The target is a DUF771 domain-containing protein from Sporolactobacillus.

Target sequence: MPDVQVIVDNQFLAQEVDKVIGQRLSDMGVGTYWTMQRLEYETGHKRDWIKDHILSDPALFREPRPIAKIVKGQWLFRAKGMSEHLDKLFDQL

Starting nanobody, numbered sequentially along the chain: QVQLVESGGGLVRTGGSLRLSCAASGSVSNIIAMKWYRQAPGLQREWIATITRKGGTDYASSVEGRFTGSRENEETVYLYLNNLEPEDTAVYYCEVQLFDEPRFYWGQGTQVTVSS

Backbone model:
């Protein structure tokens, strides 16, 4: 087979690596907020279940510092607030 | 793609009551929460209530016990304003948050005026 040569833009590659690292750290719960993926992991349930059983609680949206909101098309959750909320839900099972 | 219509405002005496409504139309099956805000002249907009898709409610301390929110259906929520005081005079706004869309939608507002 003829050789295929891929030309890689080093600046583009560095930007893509930074995106992947940032996403993985957020998914692992490093930092101040969780993504929907982390919440799925912590609850063991998919997005639609979370919509119906977690995001049904109006306290998550209390202003001026909501625990849950959408930023740039992505659900974000304050890590501490959501963790405490999940603990309360677990205590009521 | 969501339009909101607030209604039910008006002029009422101190101690009176009103029922506000917020009706959403368009792509409404994706609504996760409907919120009420108010803005008095010269003041910042103030959050006062949240009604979630499943009918759960939460209130600001300034109105708790006097105002009651309820969900009529997927498209319509009410806010019952009881024991109104002149300080409740404001334009009341409804905001809708969708589950799968980053946009918030706002209505034009409905005026509530409470006379002494």
């Amino acid at each position: 087979m003829p050789d295929v040569q891929v030309i890689v833009d080093n600046q583009f590659l560095a930007q893509e690596v930074d995106k992947v690292i940032g996403q993985r750290l957020s998914d692992m719960g490093v930092g101040t907020y969780w993504t929907m993926q982390r919440l799925e992991y912590e609850t063991g349930h998919k997005r639609d279940w979370i919509k119906d059983h977690i995001l049904s609680d109006p306290a998550l949206f209390r202003e001026p510092r909501p625990i849950a909101k959408i930023v740039k098309g992505q659900w974000l959750f304050r890590a501490k607030g959501m963790s405490e909320h999940l603990d309360k839900l677990f205590d009521q099972l | 793609q969501v339009q909101l219509v607030e209604s039910g405002g008006g002029l009422v005496r101190t101690g009176g009551s009103l029922r506000l409504s917020c009706a959403a139309s368009g792509s409404v099956s994706n609504i996760i929460a409907m919120k009420w805000y108010r803005q008095a002249p010269g003041l910042q907009r103030e959050w006062i209530a949240t009604i979630t898709r499943k009918g759960g409610t939460d209130y600001a301390s300034s109105v708790e016990g006097r105002f009651t929110g309820s969900r009529e259906n997927e498209e319509t929520v009410y806010l019952y304003l009881n024991n109104l005081e002149p300080e409740d005079t404001a334009v009341y706004y409804c905001e809708v948050q969708l589950f799968d869309e980053p946009r918030f939608y706002w209505g034009q507002g409905t005026q509530v005026t409470v006379s002494s």

All structures and outcomes here are computed by structure prediction, and none has been measured in an experiment.

The first trial changes the binder's Phe99 to Ile, which is predicted to be strongly deleterious. Phe99, in the CDR3 loop, rests against the target's Met36, Arg47, Lys51, Leu55 and Trp75, and its backbone hydrogen bonds to Trp75. With Ile, the binder can no longer be placed reliably. Both side chains are hydrophobic, so the site probably needs something more specific, such as the size and flat shape of the phenyl ring.

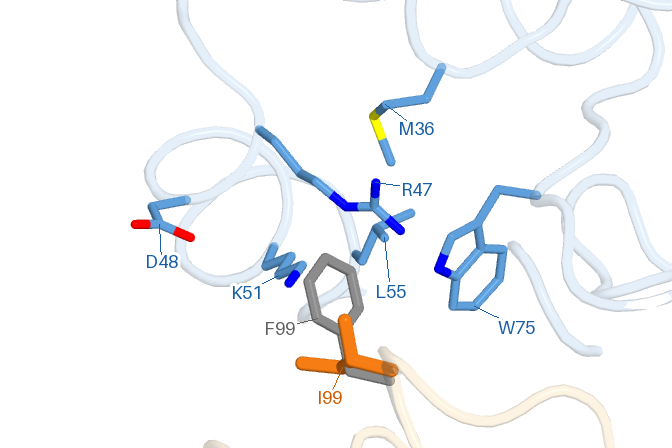
Phe99 to Ile near the target's Met36, Leu55 and Trp75, with the old side chain in gray, the new one in orange and target residues in blue. In every panel, a dashed line is a polar contact in that particular model; the text goes by what most predictions agree on, which may be fewer bonds.

Changing Tyr59 to Leu in CDR2 is predicted to be neutral. Tyr59 only grazes the target's Arg62. Leu59 makes a backbone hydrogen bond to that arginine, while the binder's Lys35 loses one to the backbone of target Phe61. The gain and loss may cancel, and the starting design remains the running best.

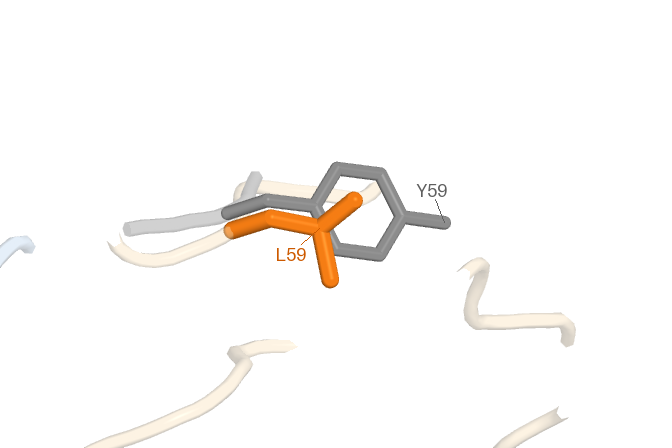
Tyr59 to Leu, with no target residue close enough to be drawn.

Next come Lys35 to Tyr in CDR1 and Lys54 to Tyr in CDR2, a pair predicted to be highly deleterious. Lys35 forms a salt bridge with the target's Glu63 alongside its hydrogen bond to Phe61, and Lys54 lies against the target's Asp52 and Ser56. The variant has no dependable binding arrangement. Each change swaps a flexible, positive side chain for a bulky ring beside an acidic residue, so either could be responsible.

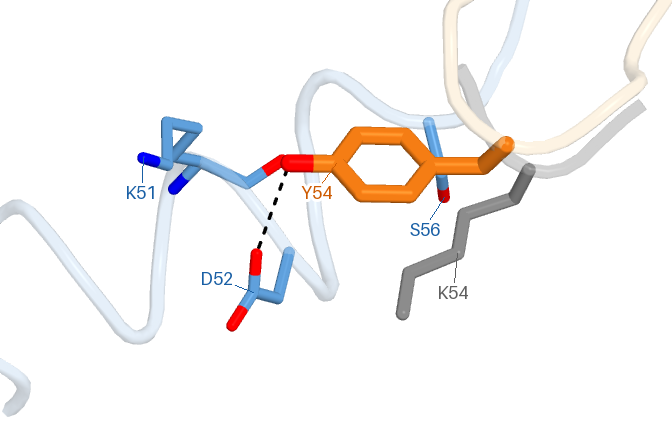
Lys54 to Tyr beside the target's Lys51, Asp52 and Ser56.

Thr52 to Ser, combined with Phe99 to Leu, is predicted to be strongly deleterious. In CDR2, Thr52 hydrogen bonds to the backbone of the target's Ser56 and also touches Pro58 and Phe61. Ser keeps the hydroxyl but gives up a methyl group, Leu removes the ring at 99, and the modelled complex becomes uncertain. The first trial makes the lost ring a suspect, though the effects can't be separated.

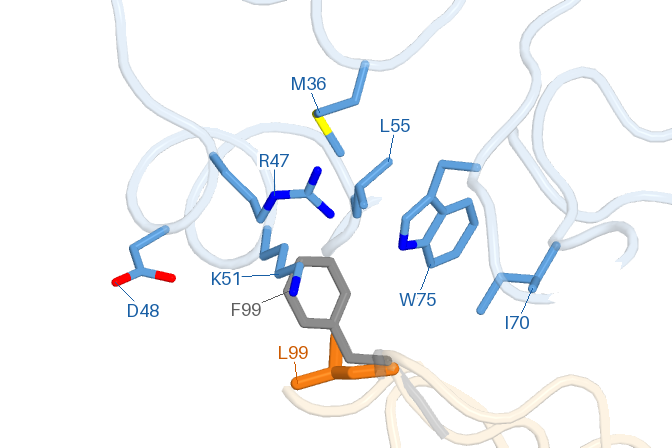
Phe99 to Leu among target residues including Met36, Leu55, Ile70 and Trp75.

On its own, Thr50 to Asp is predicted to be severely deleterious. This CDR2 threonine sits against the target's Pro58, and with Asp no convincing complex emerges. A carboxylate is costly to strip of water, and the nonpolar surface of Pro58 and nearby Phe61 probably offers little in return.

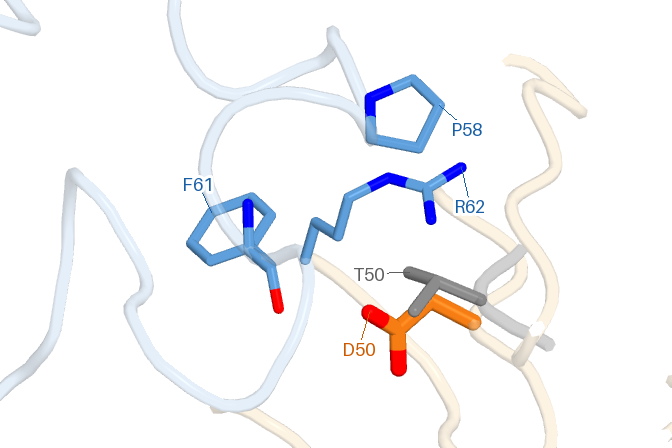
Thr50 to Asp near the target's Pro58, Phe61 and Arg62.

The next trial pairs Gly56 to Arg in CDR2 with Pro102 to Ala in CDR3, and the predicted effect is neutral. Where Gly56 just brushes the target's Pro58, Arg56 lies along Asp57 and Pro58 and forms a salt bridge with Asp57. Position 102 trades contact with the target's Gly73 for Ile70. Salt bridges exposed to water often add little, which may apply here. Neither change is kept.

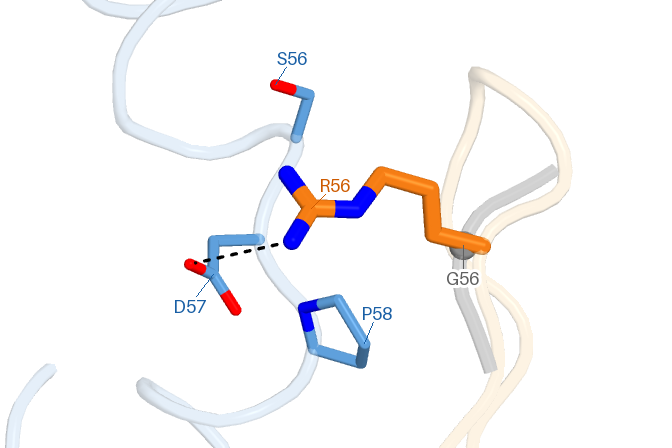
Gly56 to Arg beside the target's Ser56, Asp57 and Pro58.

Together, Lys35 to Gln and Asp58 to Arg are predicted to be strongly deleterious. The binder's Asp58, in CDR2, rests on the target's Pro58 and pairs with Arg62, so reversing its charge would set arginine against arginine. Gln35, meanwhile, has no charge to offer the target's Glu63. The binder's position becomes unreliable, plausibly because these neighboring salt bridges are both removed.

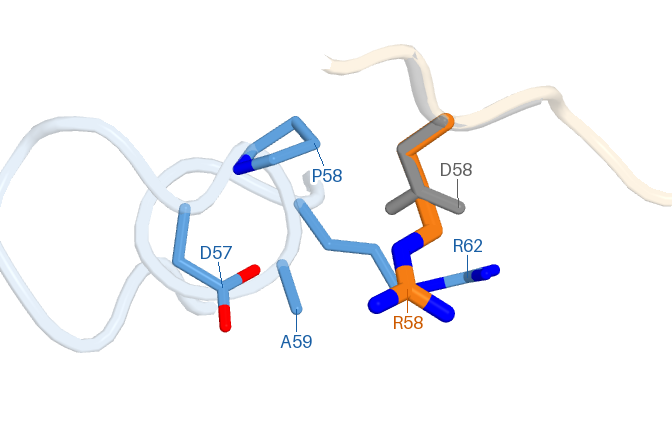
Asp58 to Arg near the target's Asp57, Pro58, Ala59 and Arg62, with the variant laid onto the earlier design's pose.

Thr57 to Val in CDR2, with Asp100 to Asn in CDR3, is predicted to be beneficial. Position 57 stays at the fringe of the target's Pro58, while Asn100 gives up the salt bridge to target Arg47 and only skims that residue. Elsewhere, the binder's Lys35 and Thr50 settle against the target's Phe61, and Lys54 gains a hydrogen bond to the backbone of Asp52. The benefit may come from this closer seating, though neither change can be credited alone. Both enter the running best.

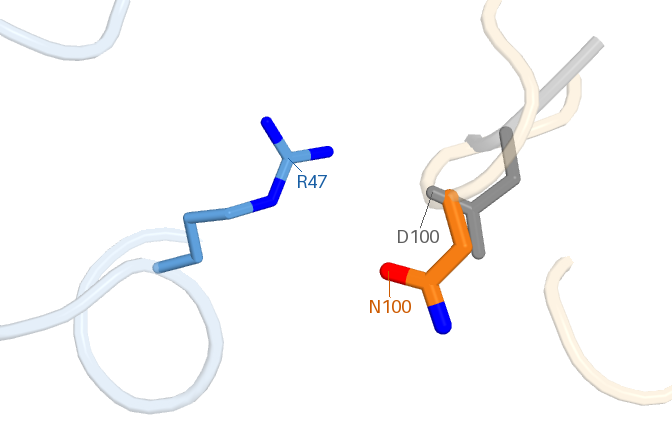
Asp100 to Asn beside the target's Arg47.

On this new background, Phe99 to Val is predicted to be highly deleterious. Phe99 keeps its earlier neighbors, and its backbone now hydrogen bonds to the target's Arg47 as well as Trp75. With Val, the complex is no longer well defined. Such a short side chain probably can't span the space the ring occupies.

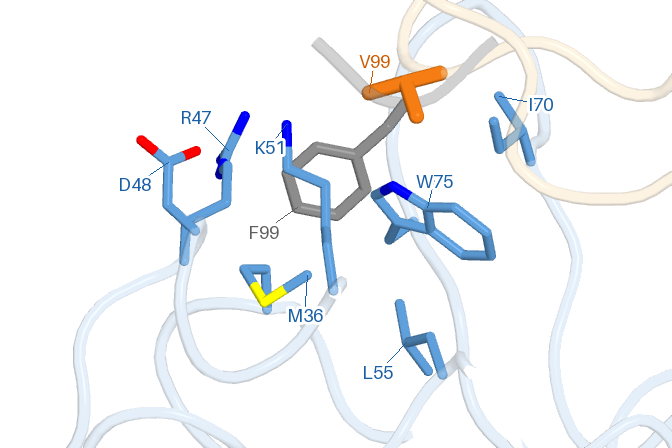
Phe99 to Val among target residues including Met36, Arg47, Leu55 and Trp75.

Lys35 to Arg and Leu98 to Met are jointly predicted to be strongly deleterious. Arg35 preserves the salt bridge to the target's Glu63 and the hydrogen bond to Phe61, but loses the lysine's close packing against Phe61. In CDR3, Met98 is as marginal to the target's Ile70 and Trp75 as Leu was, and neighboring Gln97 loses contact with Ile70. These modest differences don't fully explain so large a drop, but they suggest that preserving charge may not be enough at 35.

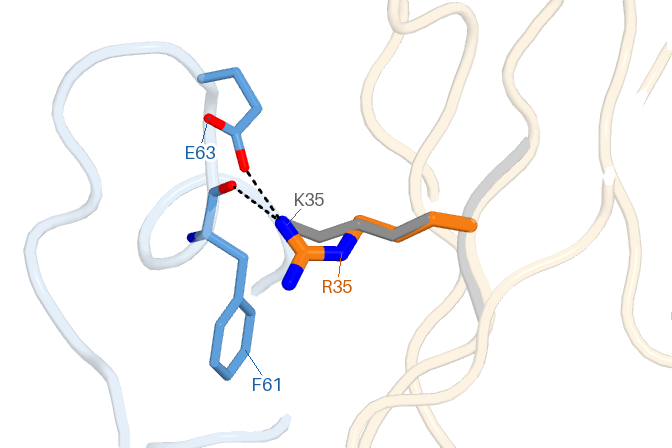
Lys35 to Arg near the target's Phe61 and Glu63, with the old binder laid onto the new pose.

Ala33 to Val, in CDR1, is predicted to be beneficial. Alanine makes no consistent contact with the target, whereas valine reaches the target's Phe61. The extra methyl groups probably fill a small gap beside the aromatic ring, adding hydrophobic contact with little bulk. Val33 joins the running best.

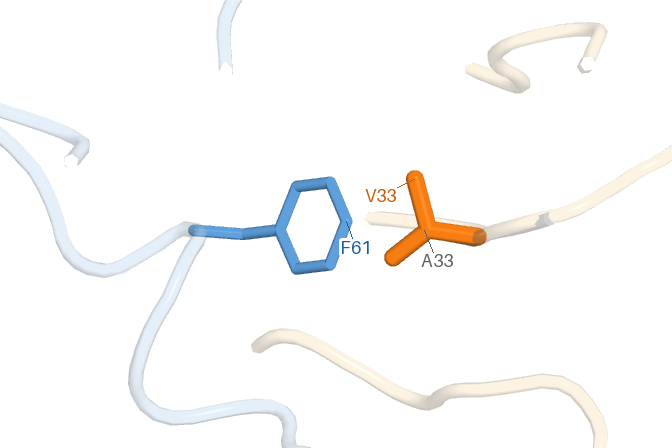
Ala33 to Val beside the target's Phe61.

For Phe99 to Trp, the prediction is strongly deleterious. Trp touches the same target residues as Phe and keeps the backbone hydrogen bond to Trp75, but loses the one to Arg47. Farther away, the binder's Ile32 parts from the target's Leu55, and Lys35 and Thr50 lose their packing against Phe61. The larger ring seems to fit only by shifting the rest of the binder.

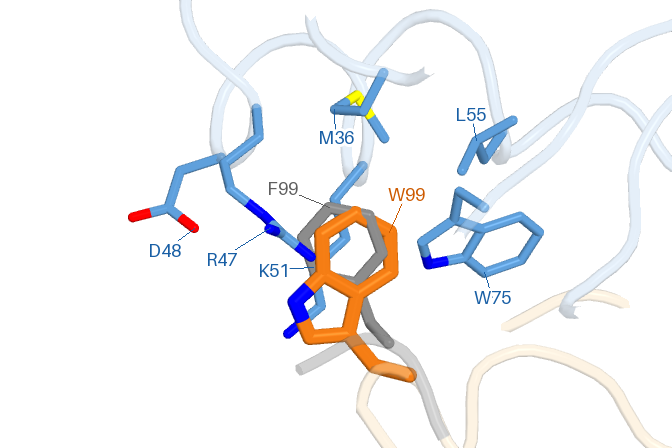
Phe99 to Trp among the target's Met36, Arg47, Asp48, Lys51, Leu55 and Trp75.

One position earlier, Leu98 to Ser is predicted to be neutral. Both residues make only glancing contact with the target's Ile70 and Trp75, and the binder's Arg53 picks up contact with target Lys51. The side chain at 98 appears to matter little, which makes Arg35 the likelier cause of the drop when it was paired with Met98. Leu98 stays.

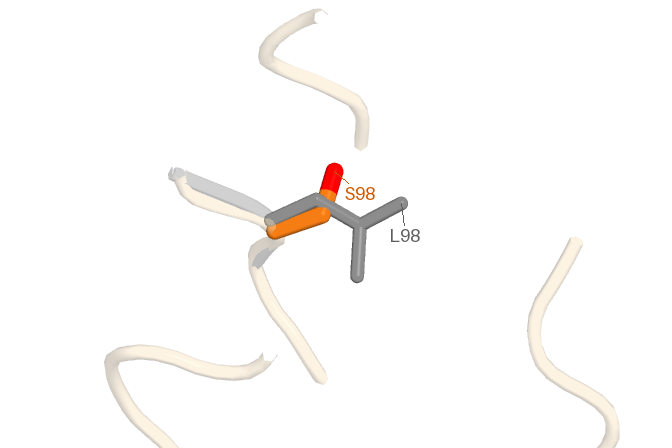
Leu98 to Ser, with no target residue near enough to be shown.

Changing Phe99 to Tyr is predicted to be severely deleterious. Tyr adds only a hydroxyl to the ring held between the target's Met36, Arg47, Lys51, Leu55 and Trp75, yet the binder no longer finds a trustworthy position. The hydroxyl may lack room or a hydrogen bonding partner. Taken with the other replacements, this suggests a site closely matched to Phe in size, shape and polarity.

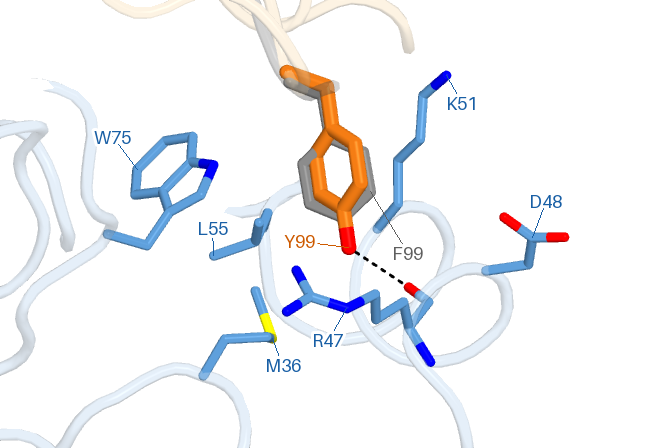
Phe99 to Tyr among target residues including Met36, Lys51, Leu55 and Trp75.

In CDR1, Ile32 to Leu together with Met34 to Trp is predicted to be beneficial. Ile32 lies against the target's Lys51, Leu55 and Trp75. Leu, which branches farther from the backbone, keeps Leu55 and Trp75 and exchanges Lys51 for Phe61, making its surroundings more hydrophobic. Neither Met34 nor Trp34 steadily touches the target, so any effect there is probably indirect, perhaps through the loop's shape. The two are carried forward together.

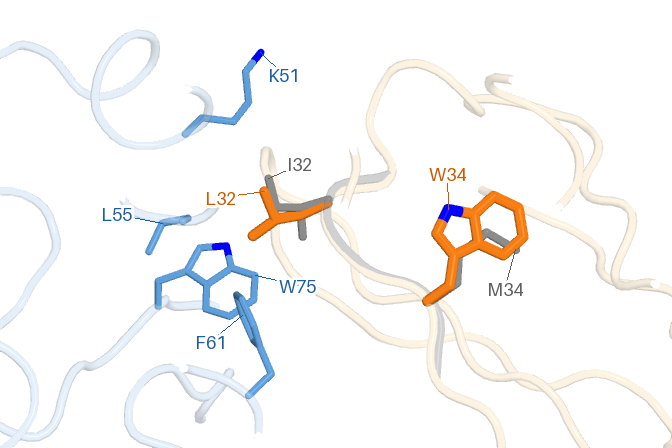
Ile32 to Leu and Met34 to Trp, shown with the target's Lys51, Leu55, Phe61 and Trp75.

The following trial changes Leu32 to Ile and Pro102 to Val, which is predicted to be strongly deleterious. Ile32 returns to the target's Lys51 and leaves Phe61. Pro102 by now lies along the target's Ile70, Gly73, Gln74 and Trp75, whereas Val reaches only Ile70 and Lys72. The binder's Thr50 and Thr52 also lose Phe61, and Phe104 loses Ile70. Both hydrophobic areas seem to loosen, and the blame can't be assigned to either change alone.

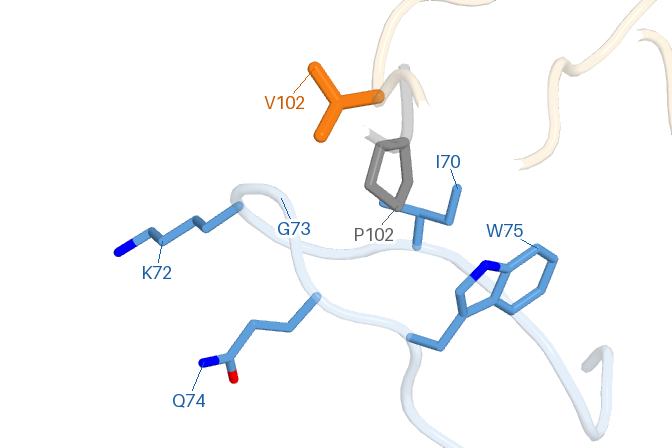
Pro102 to Val near the target's Ile70, Lys72, Gly73, Gln74 and Trp75.

Pro102 to Ala and Phe104 to Glu, both in CDR3, are predicted to be neutral as a pair. Ala102 keeps the target's Gly73 and Gln74 but lets go of Ile70 and Trp75, and Glu104 only skirts Ile70, where Phe104 sat closely. Losing these contacts at no clear cost suggests that this edge of the interface is forgiving. The running best is unchanged.

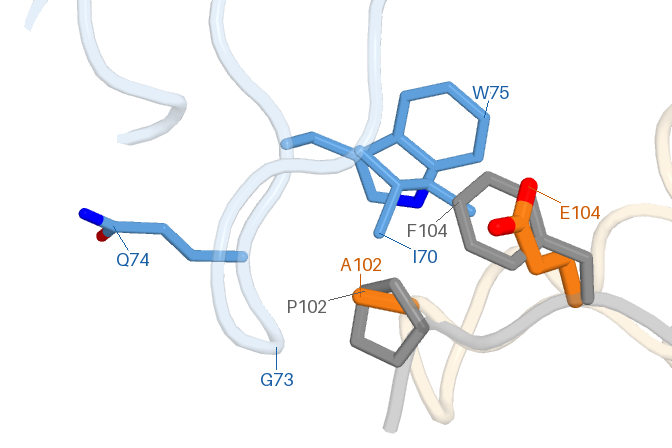
Pro102 to Ala and Phe104 to Glu near the target's Ile70, Gly73, Gln74 and Trp75.

Combining Val33 to Glu with Arg103 to Lys is predicted to be highly deleterious. Val33 rests against the target's Phe61, while Arg103 in CDR3 has only slight contact with Ile70. No reliable complex is modelled for the variant. Since Lys is a conservative replacement at a peripheral position, the likelier cause is the negative charge placed against Phe61, though that change isn't tested alone.

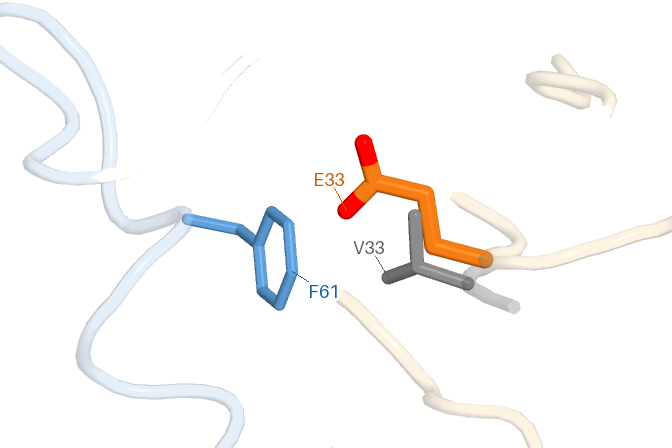
Val33 to Glu beside the target's Phe61.

The overall best design carries Ile32 to Leu, Ala33 to Val, Met34 to Trp, Thr57 to Val and Asp100 to Asn. It is predicted to be far better than the start, with a confidently modelled interface.

Final sequence: QVQLVESGGGLVRTGGSLRLSCAASGSVSNILVWKWYRQAPGLQREWIATITRKGGVDYASSVEGRFTGSRENEETVYLYLNNLEPEDTAVYYCEVQLFNEPRFYWGQGTQVTVSS

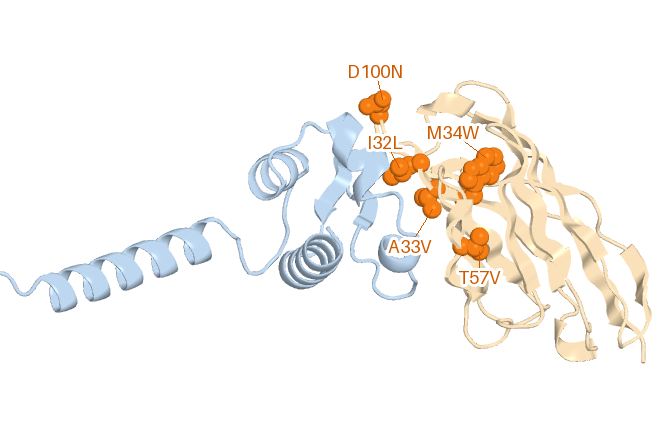
The whole final complex, with the target in pale blue, the binder in pale orange and the side chains that differ from the start as orange spheres.

Against this target, the predictions favor a binder with Phe at position 99, set among the target's Met36, Arg47, Lys51, Leu55 and Trp75. Aliphatic, larger and more polar replacements all fare poorly. They also favor compact, uncharged side chains around the target's Phe61: Leu at 32, which reaches Leu55 and Trp75 too, Val at 33, and Thr at 50 and 52. Acidic residues are best avoided here, clearly at 50 and probably at 33.

Around that core, the favored designs keep Lys35 and framework Tyr37 facing the target's Glu63, framework Trp47 against Arg62 and Glu63, Asp58 paired with Arg62, and Arg53 paired with Asp52. Every variant replacing Lys35 does badly, though always alongside another change, and Tyr37, Trp47 and Arg53 are untested. Binder positions 56, 59, 98 and 104 look more tolerant, and 102 accepts Ala, while Val there is doubtful. Salt bridges to the target's Arg47 and Asp57 appear optional, so the predictions put a close hydrophobic fit ahead of extra charge pairs at the rim.